Q: A tyrosine on the target, a bacterial DUF72 domain-containing protein, meets two helices of this 79-residue minibinder at once.

The target sequence: MRVGTSGFSYPDWKGIFYPPGREARDFLAYYAQHFDTCELNFTYYRMPDARTMDSMVCKSGGRVEFTVKAFQAMTHTRDAPAEVVASFVDALRPLREARAFGALLLQFPFSFKRDTANKDYALRLVGGLRAGWDDIPIVIELRHKSWVSDEVFTWLRTNGLGFCCVDEPRVENLMPPVSVATGPVAYVRFHGRNAAKWWKHENPAERYDYRYADDELEAWAPRIRALASVAEKTFVFFNNHFQAKAVDNAKRLLALLSEAPPWEEGAQA

The starting binder: VDDDVEVAELTEEFARKVMEFFGVDEDDPAQLKRLNNFFDRFKDESPKEIIAELRAYLEIADEAKKEGKKEYLDEILDQ

In silico complex, binder last:
């Protein structure tokens, strides 16, 4: 299993994770000395190209397995033409060829509630992506609780799609912290538990200003181990990026997961 | 290699600043389309050209925040 952060390029990580005086162009090389996976999020805002993805492999020294967030026109505005979907898949080819591709994350917004039209849209998008890369690992993140049902998990399994498990505040209608593996890739995202700022904030970044306590991570460790026991690959990303809290939490979780489970430490009951 | 990674980094930095300044979360199709149209303007530019432009736009975004003048960003995004 691999643990890292959602994104790596944050100026407010300078002097915390990145040494003072480290420039942005050197962030990825430094990140690759500490983590073996990263979720790329720039791809949500702007279409990637193959040259950029090749450069990510080169700059990380081949040490990082990347997951990639889908372009917003595919998941949020949902008006991407077929050629945009095809171009997105083509841009991932250097990651595929370098064996540095972990999964494509299709993150849908809260307004994307469970109904027939939205299920049909998701499968049409998946079909378009698979036309360019037949067995591309795909994971779907859903933000509304309407998607939590055995029917939906069966639907994901039938289509070979992973389910993105999330940790986030327990607020009305938001996706609860269900941990389930539905495809070959298990996936967990930690968004922080800032309930007060989730819907009501002066800016969206306040939503992700949260530091996980040890007991919160300890509660997830056995659940993550269970996902890893049945999935071919398991990715865990911290999206609580404010002031490098994601880095501290990712390192703490790596330490917890590298500890022997209680039944293996010689205290076997 | 360095220039391509820096374009990706500055792209994400600028997009986050725009979303924060306008108080827009990820579920706003109009602002997402506005950003998409903005970045599409760079499709034929070299990485060095994009870096220079995004650095300049980041400075304008910082100034807009200090002065509370969203019209500075509106002018950039709506060209």
């Amino acid at each position: 299993m691999r643990v890292g952060t959602s994104g790596f390029s944050y100026p407010d990580w300078k002097g915390i994770f990145y040494p003072p005086g480290r420039e942005a162009r050197d962030f990825l090389a430094y990140y690759a000395q500490h983590f073996d996976t990263c979720e790329l999020n720039f791809t949500y805002y702007r279409m990637p190209d193959a040259r950029t993805m090749d450069s990510m492999v080169c700059k990380s020294g081949g040490r990082v397995e990347f997951t990639v967030k889908a372009f917003q026109a595919m998941t949020h505005t949902r008006d991407a033409p077929a050629e945009v979907v095809a171009s997105f898949v083509d841009a991932l080819r250097p990651l595929r060829e370098a064996r540095a591709f972990g999964a494509l994350l299709l993150q849908f917004p809260f307004s994307f509630k469970r109904d027939t039209a939205n299920k049909d849209y998701a499968l049409r998008l998946v079909g378009g992506l698979r036309a360019g890369w037949d067995d591309i690992p795909i994971v779907i993140e859903l933000r509304h609780k309407s998607w939590v049902s055995d029917e939906v998990f069966t639907w994901l399994r039938t289509n070979g799609l992973g389910f993105c498990c999330v940790d986030e505040p327990r607020v009305e209608n938001l996706m609860p912290p269900v941990s389930v593996a539905t495809g070959p890739v298990a996936y967990v995202r930690f968004h922080g538990r800032n309930a007060a700022k989730w819907w009501k904030h002066e800016n969206p970044a306040e939503r992700y200003d949260y530091r996980y306590a040890d007991d919160e991570l300890e509660a997830w460790a056995p659940r993550i181990r269970a996902l890893a026991s049945v999935a071919e690959k398991t990715f865990v990303f911290f999206n609580n990026h404010f002031q490098a809290k994601a880095v501290d939490n990712a390192k703490r979780l790596l330490a917890l997961l590298s500890e022997a489970p209680p039944w293996e430490e010689g205290a076997q009951a | 290699v360095d220039d391509d990674v820096e374009v990706a980094e500055l792209t994400e930095e600028f997009a986050r600043k725009v979303m924060e300044f306008f108080g827009v979360d990820e579920d706003d199709p109009a602002q997402l389309k506005r950003l998409n149209n903005f970045f599409d303007r760079f499709k034929d530019e070299s990485p060095k050209e994009i870096i220079a432009e995004l650095r300049a736009y980041l400075e304008i975004a910082d100034e807009a925040k200090k002065e509370g003048k969203k019209e500075y960003l509106d002018e950039i995004l709506d060209q």

How is each change judged?

A: Each design is compared with the parent sequence, the best so far. All structures and binding effects are computed, not measured.

Q: In helix 1, binder Val5 rests on target Leu28 and Met56, Glu9 on Phe8, Ser9 and Ala24, and Glu12 on Asn41, Phe42 and Tyr45. Ile50 grazes target Arg46. Should V5L/E9D/E12S/I50F be considered a gain-of-binding variant?

A: No, predicted binding falls sharply. Phe50 leans on target Arg46, but Leu5 loses Leu28, Asp9 keeps only Ser9, and Ser12 hardly reaches the aromatic rings. The shorter side chains probably leave that patch poorly covered.

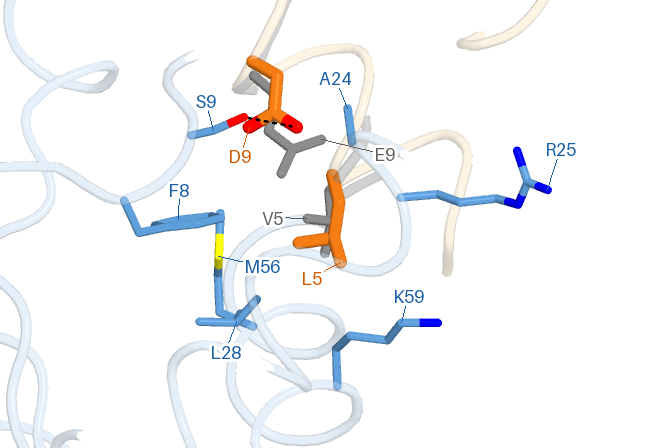
V5L and E9D near target Phe8, Ser9 and Met56, with old side chains gray, new ones orange and target residues blue. These views use one predicted model apiece and draw its polar contacts as dashes; the text counts only contacts that most of the models share.

Q: Binder Asp4 and Lys33 form salt bridges with target Arg51 and Asp79. Leu32 lies against target Tyr44, Gln72, His76 and Thr77, and Phe39 against Tyr45 and Arg46. What's the verdict on D4I/L32K/K33E/F39Y?

A: Unfavorable: much weaker predicted binding, with no reliable pose. Removing both charge pairs and putting a charge in leucine's place could each contribute.

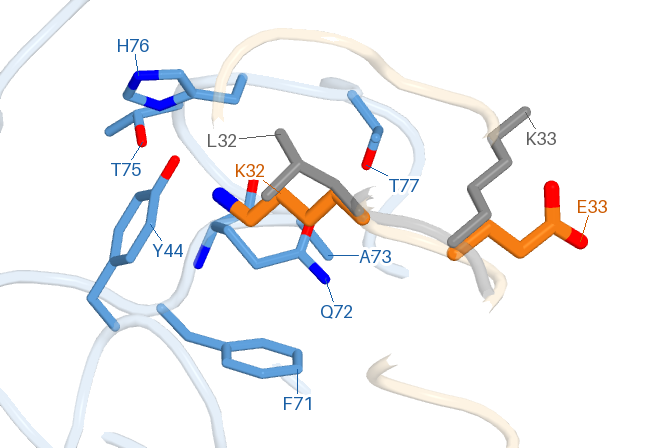
L32K and K33E, overlaid on the parent's pose, near target Tyr44, His76 and Thr77.

Q: Does E9I/E12K/K33P/I50A make a weaker binder? It replaces both glutamates on the target's aromatic patch, the partner of target Asp79, and the isoleucine near Arg46.

A: Yes, far weaker in the prediction, and its placement is uncertain. Proline may disturb helix 2, and position 12 reverses charge, but neither is tested alone.

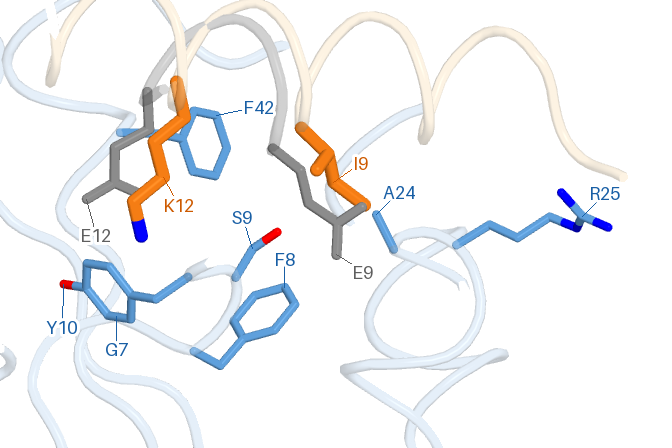
E9I and E12K with target Phe8, Ser9 and Phe42.

Q: Binder Asn36, in helix 2, touches target Phe71, while Asp40 has no lasting contact. Does N36D/D40Q gain binding?

A: Yes, it is predicted to, and it becomes the parent sequence. Asp36 still touches Phe71 and Gln40 stays free, so local contacts don't explain the gain. Elsewhere, binder Glu6 meets target Arg25, and Glu9 hydrogen-bonds to target Ser9.

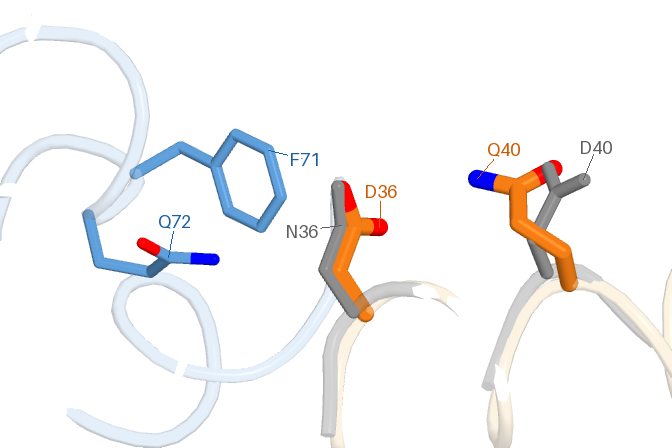
N36D and D40Q with target Phe71 and Gln72.

Q: Binder Glu6 now has a salt bridge to target Arg25, and Val7 brushes Arg46. What's the verdict on E6Q/V7A?

A: Unfavorable: weaker predicted binding. Gln6 only skims Arg25, Ala7 makes no stable contact, and the hydrogen bond to target Ser9 disappears. Losing the charge pair is a plausible cause.

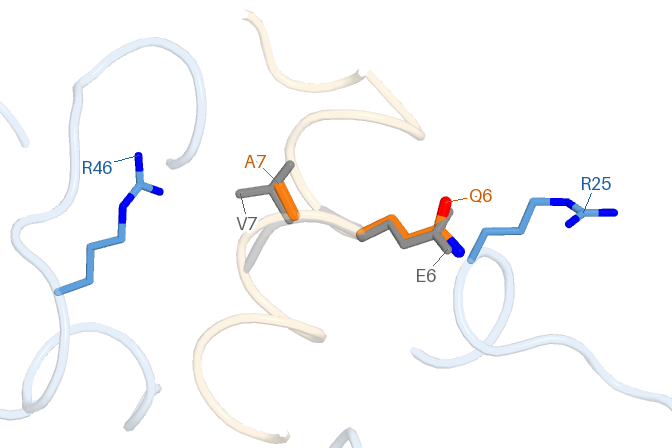
E6Q and V7A with target Arg25 and Arg46.

Q: Binder Ala8 sits on target Phe42, and Met19 and Gly23 graze Pro204. Glu26, in the loop after helix 1, pairs with target Arg143 and Arg207 and hydrogen-bonds to Tyr44 and Tyr208. Does A8G/M19L/G23K/E26D weaken binding?

A: Yes, greatly, by prediction, and no dependable pose emerges. Glycine may loosen helix 1, and aspartate may fall short of glutamate's partners.

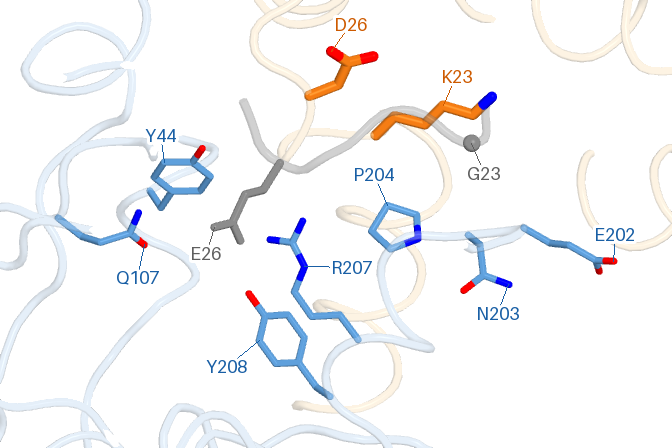
E26D and G23K, overlaid on the parent's pose, near target Tyr44, Pro204 and Arg207.

Q: Is V7L/R16K/E26R/L35M a gain-of-binding variant? Besides Glu26, it replaces binder Arg16, which contacts target Ser9, Tyr10 and Tyr45, and Val7 and Leu35, which skim Arg46 and Tyr45.

A: No, computed binding drops steeply. Lys16 retains only target Tyr45, and Arg26 only a backbone hydrogen bond to Tyr44. Leu7 adds nothing and Met35 loses touch. A positive charge probably fits badly near the target's arginines.

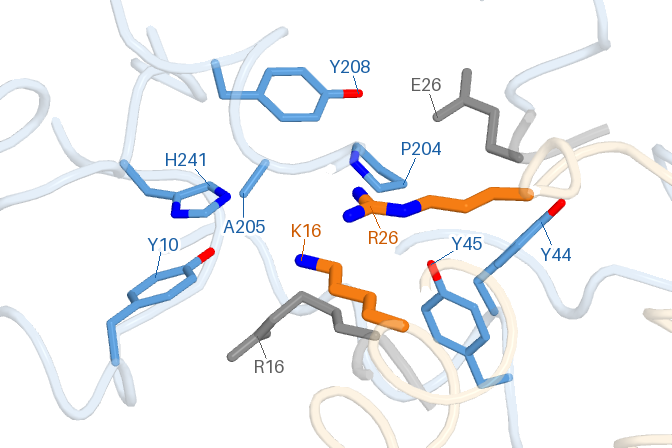
E26R and R16K with target Tyr10, Tyr44 and Tyr45.

Q: Binder Val1 touches target Ser55, Cys58 and Lys59; Glu9 lies on Phe8, Ser9 and Ala24; Glu20 meets Asn203 and Ala205; and Asp36 meets Phe71. What's the verdict on V1G/E9Q/E20A/D36Q?

A: Favorable: stronger predicted binding, so this is the new parent sequence. Gln9 keeps its hydrogen bond to target Ser9 and adds one to the Ala24 backbone, while Gln36 bonds to Gln72 and Thr77. Gly1 bonds through its backbone to target Ser55, and Ala20 rests on Pro204. Glutamine's reach and ability to donate hydrogen bonds may help, though the four changes share the credit.

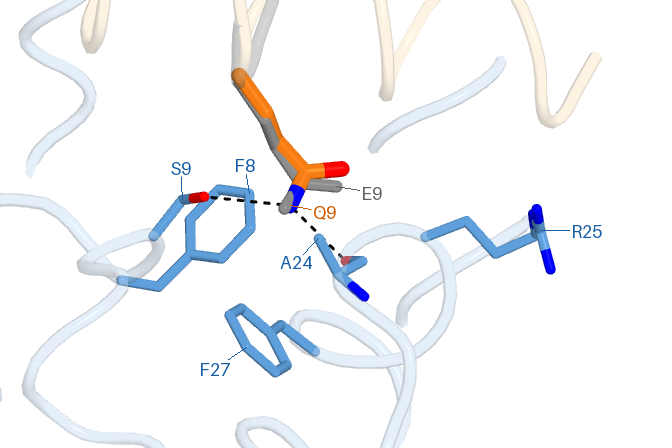
E9Q with target Phe8, Ser9 and Ala24.

Q: Here binder Asp4 pairs with target Arg51, Glu6 grazes Arg25, Arg16 lies on Tyr10, and Pro29 on Thr77. Does D4Y/E6M/R16Y/P29L make a weaker binder?

A: Yes, a much weaker one in the model. Tyr4 hydrogen-bonds to target Arg51, Met6 covers Ala24 and Arg25, Tyr16 adds Tyr45, and Leu29 moves to His76. That packing may not repay the lost salt bridge, or binder Asp27's lost bonds to the backbone of target Phe110 and Ser111.

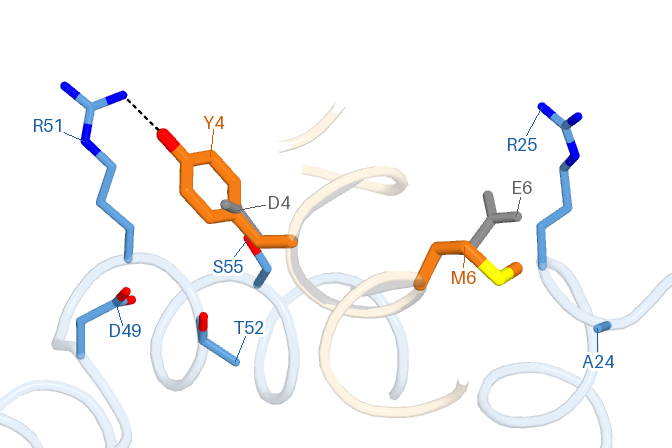
D4Y and E6M with target Arg25, Arg51 and Thr52.

Q: Binder Met19 lies against target Tyr45, and Pro29 against Thr77. Does M19N/P29V gain binding?

A: No, predicted binding is about level, and the parent sequence stays. Val29 keeps Thr77, while Asn19 scarcely reaches Tyr45. Binder Glu26 trades target Tyr44 for His76 and Pro109, perhaps compensating.

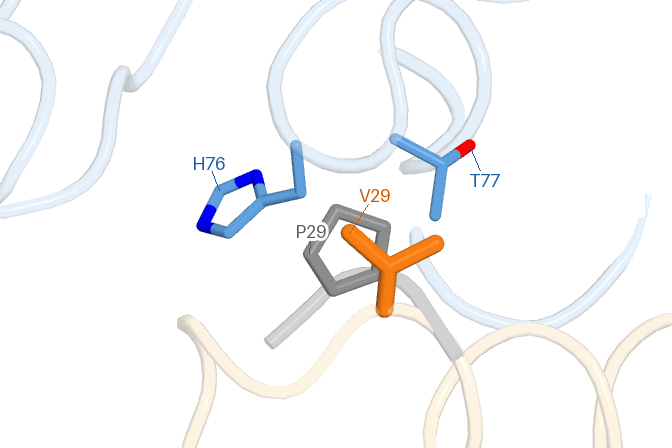
P29V with target His76 and Thr77.

Q: Binder Ala8 and Glu12 share target Phe42, Thr11 touches Arg46, and Glu26 hydrogen-bonds to Tyr44. What's the verdict on A8Q/T11E/E12L/E26I?

A: Unfavorable: far weaker predicted binding, without a trustworthy pose. Glutamine may crowd Phe42, and hydrophobic side chains cannot replace the glutamates' polar groups.

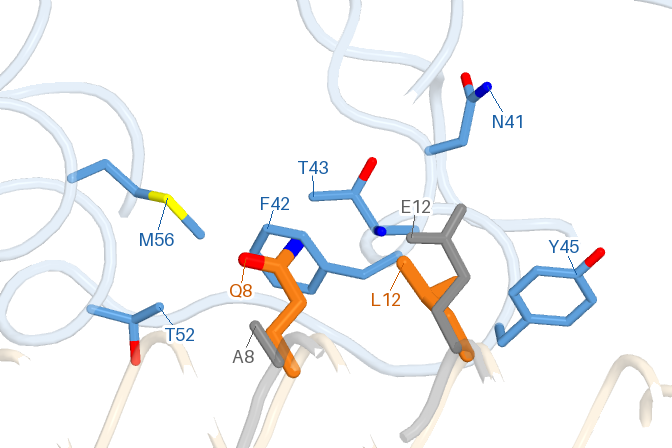
E12L and A8Q, overlaid on the parent's pose, near target Asn41, Phe42 and Tyr45.

Q: Pro29 rests on target Thr77, and the binder's own Phe42 brushes target Arg46. Does P29T/F42H weaken binding?

A: Yes, the predicted loss is large and the pose unresolved. These modest contacts don't explain it. With the similarly shaped valine tolerated at 29, the phenylalanine may support the binder's fold.

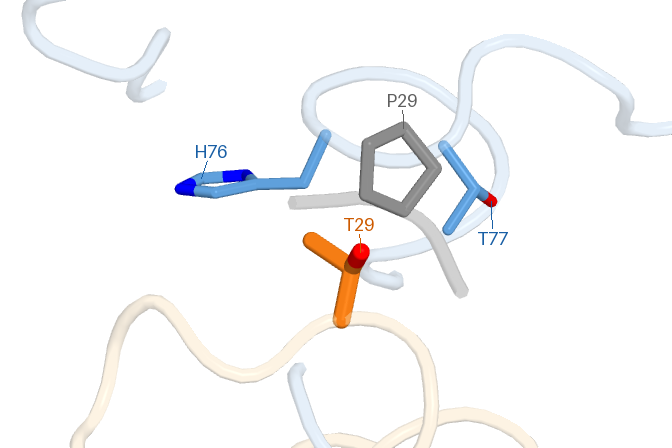
P29T, overlaid on the parent's pose, near target His76 and Thr77.

Q: Binder Gly1 hydrogen-bonds to target Ser55, Glu26 to Tyr44, and Gln36 to Gln72 and Thr77. Binder Arg55 sits near the like-charged target Arg25. Is G1L/E26L/Q36N/R55K a gain-of-binding variant?

A: No, it is expected to bind far less well. Leu1 gains packing and Lys55 has no regular partner. Leu26 merely grazes target Tyr44, Asn36 returns to Phe71, and binder Asp27 lets go of Phe110 and Ser111 as hydrogen-bond partners. Those lost bonds probably outweigh the added packing.

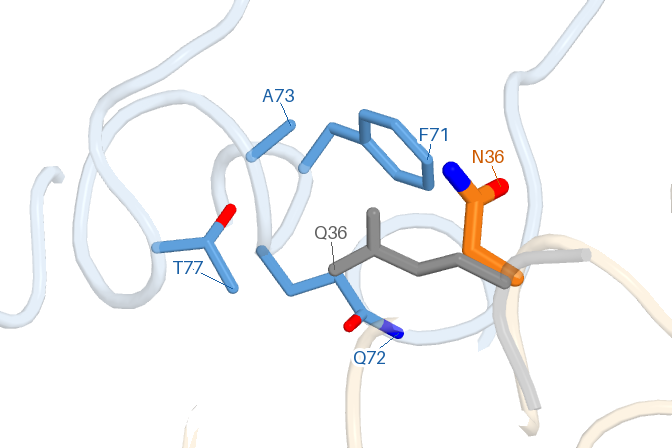
Q36N with target Phe71, Gln72 and Thr77.

Q: Binder Pro29 touches target Thr77, and Leu35 skims Tyr45. What's the verdict on P29H/L35M?

A: Indifferent: no real predicted change. His29 keeps Thr77 and bonds to the target's His76 backbone, while Met35 makes no stable contact. Binder Glu26 again leaves target Tyr44, so gains and losses may cancel.

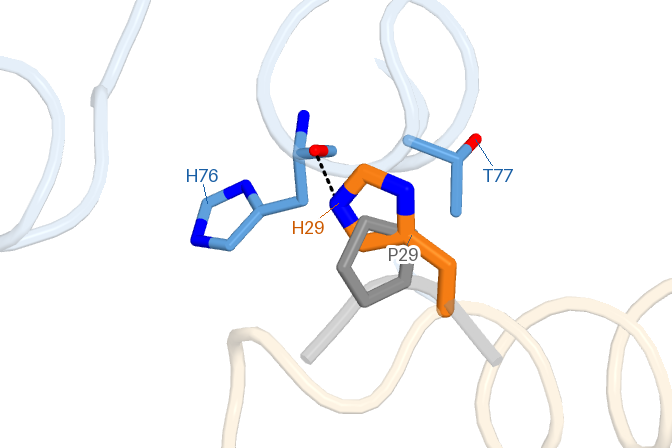
P29H with target His76 and Thr77.

Q: Which design is best overall?

A: The one carrying V1G/E9Q/E20A/N36Q/D40Q relative to the start, with stronger predicted binding and a confidently modelled interface.

Its sequence: GDDDVEVAQLTEEFARKVMAFFGVDEDDPAQLKRLQNFFQRFKDESPKEIIAELRAYLEIADEAKKEGKKEYLDEILDQ

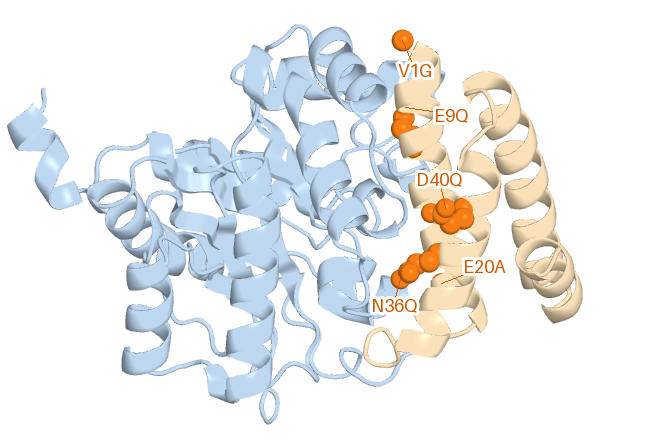
The final complex, target pale blue and binder pale orange, with side chains that differ from the start as orange spheres.

Q: What does this target want from a binder?

A: The predictions favor small Ala8 and long Glu12 over target Phe42, Arg16 on Tyr10, and hydrophobic Leu32 and Phe39 against Thr77 and Tyr45. Around these, they favor glutamines at binder positions 9 and 36 for hydrogen bonding, Glu26 and Asp27 in the loop, and Asp2, Asp4 and Lys33 opposite target Lys59, Arg51 and Asp79. Binder position 29 tolerates valine or histidine.

Most of this evidence comes from combined changes. With that caution, the predictions argue against replacing binder Glu12 or Glu26, since every such design fares far worse, and against trading salt bridges or hydrogen bonds for bulk.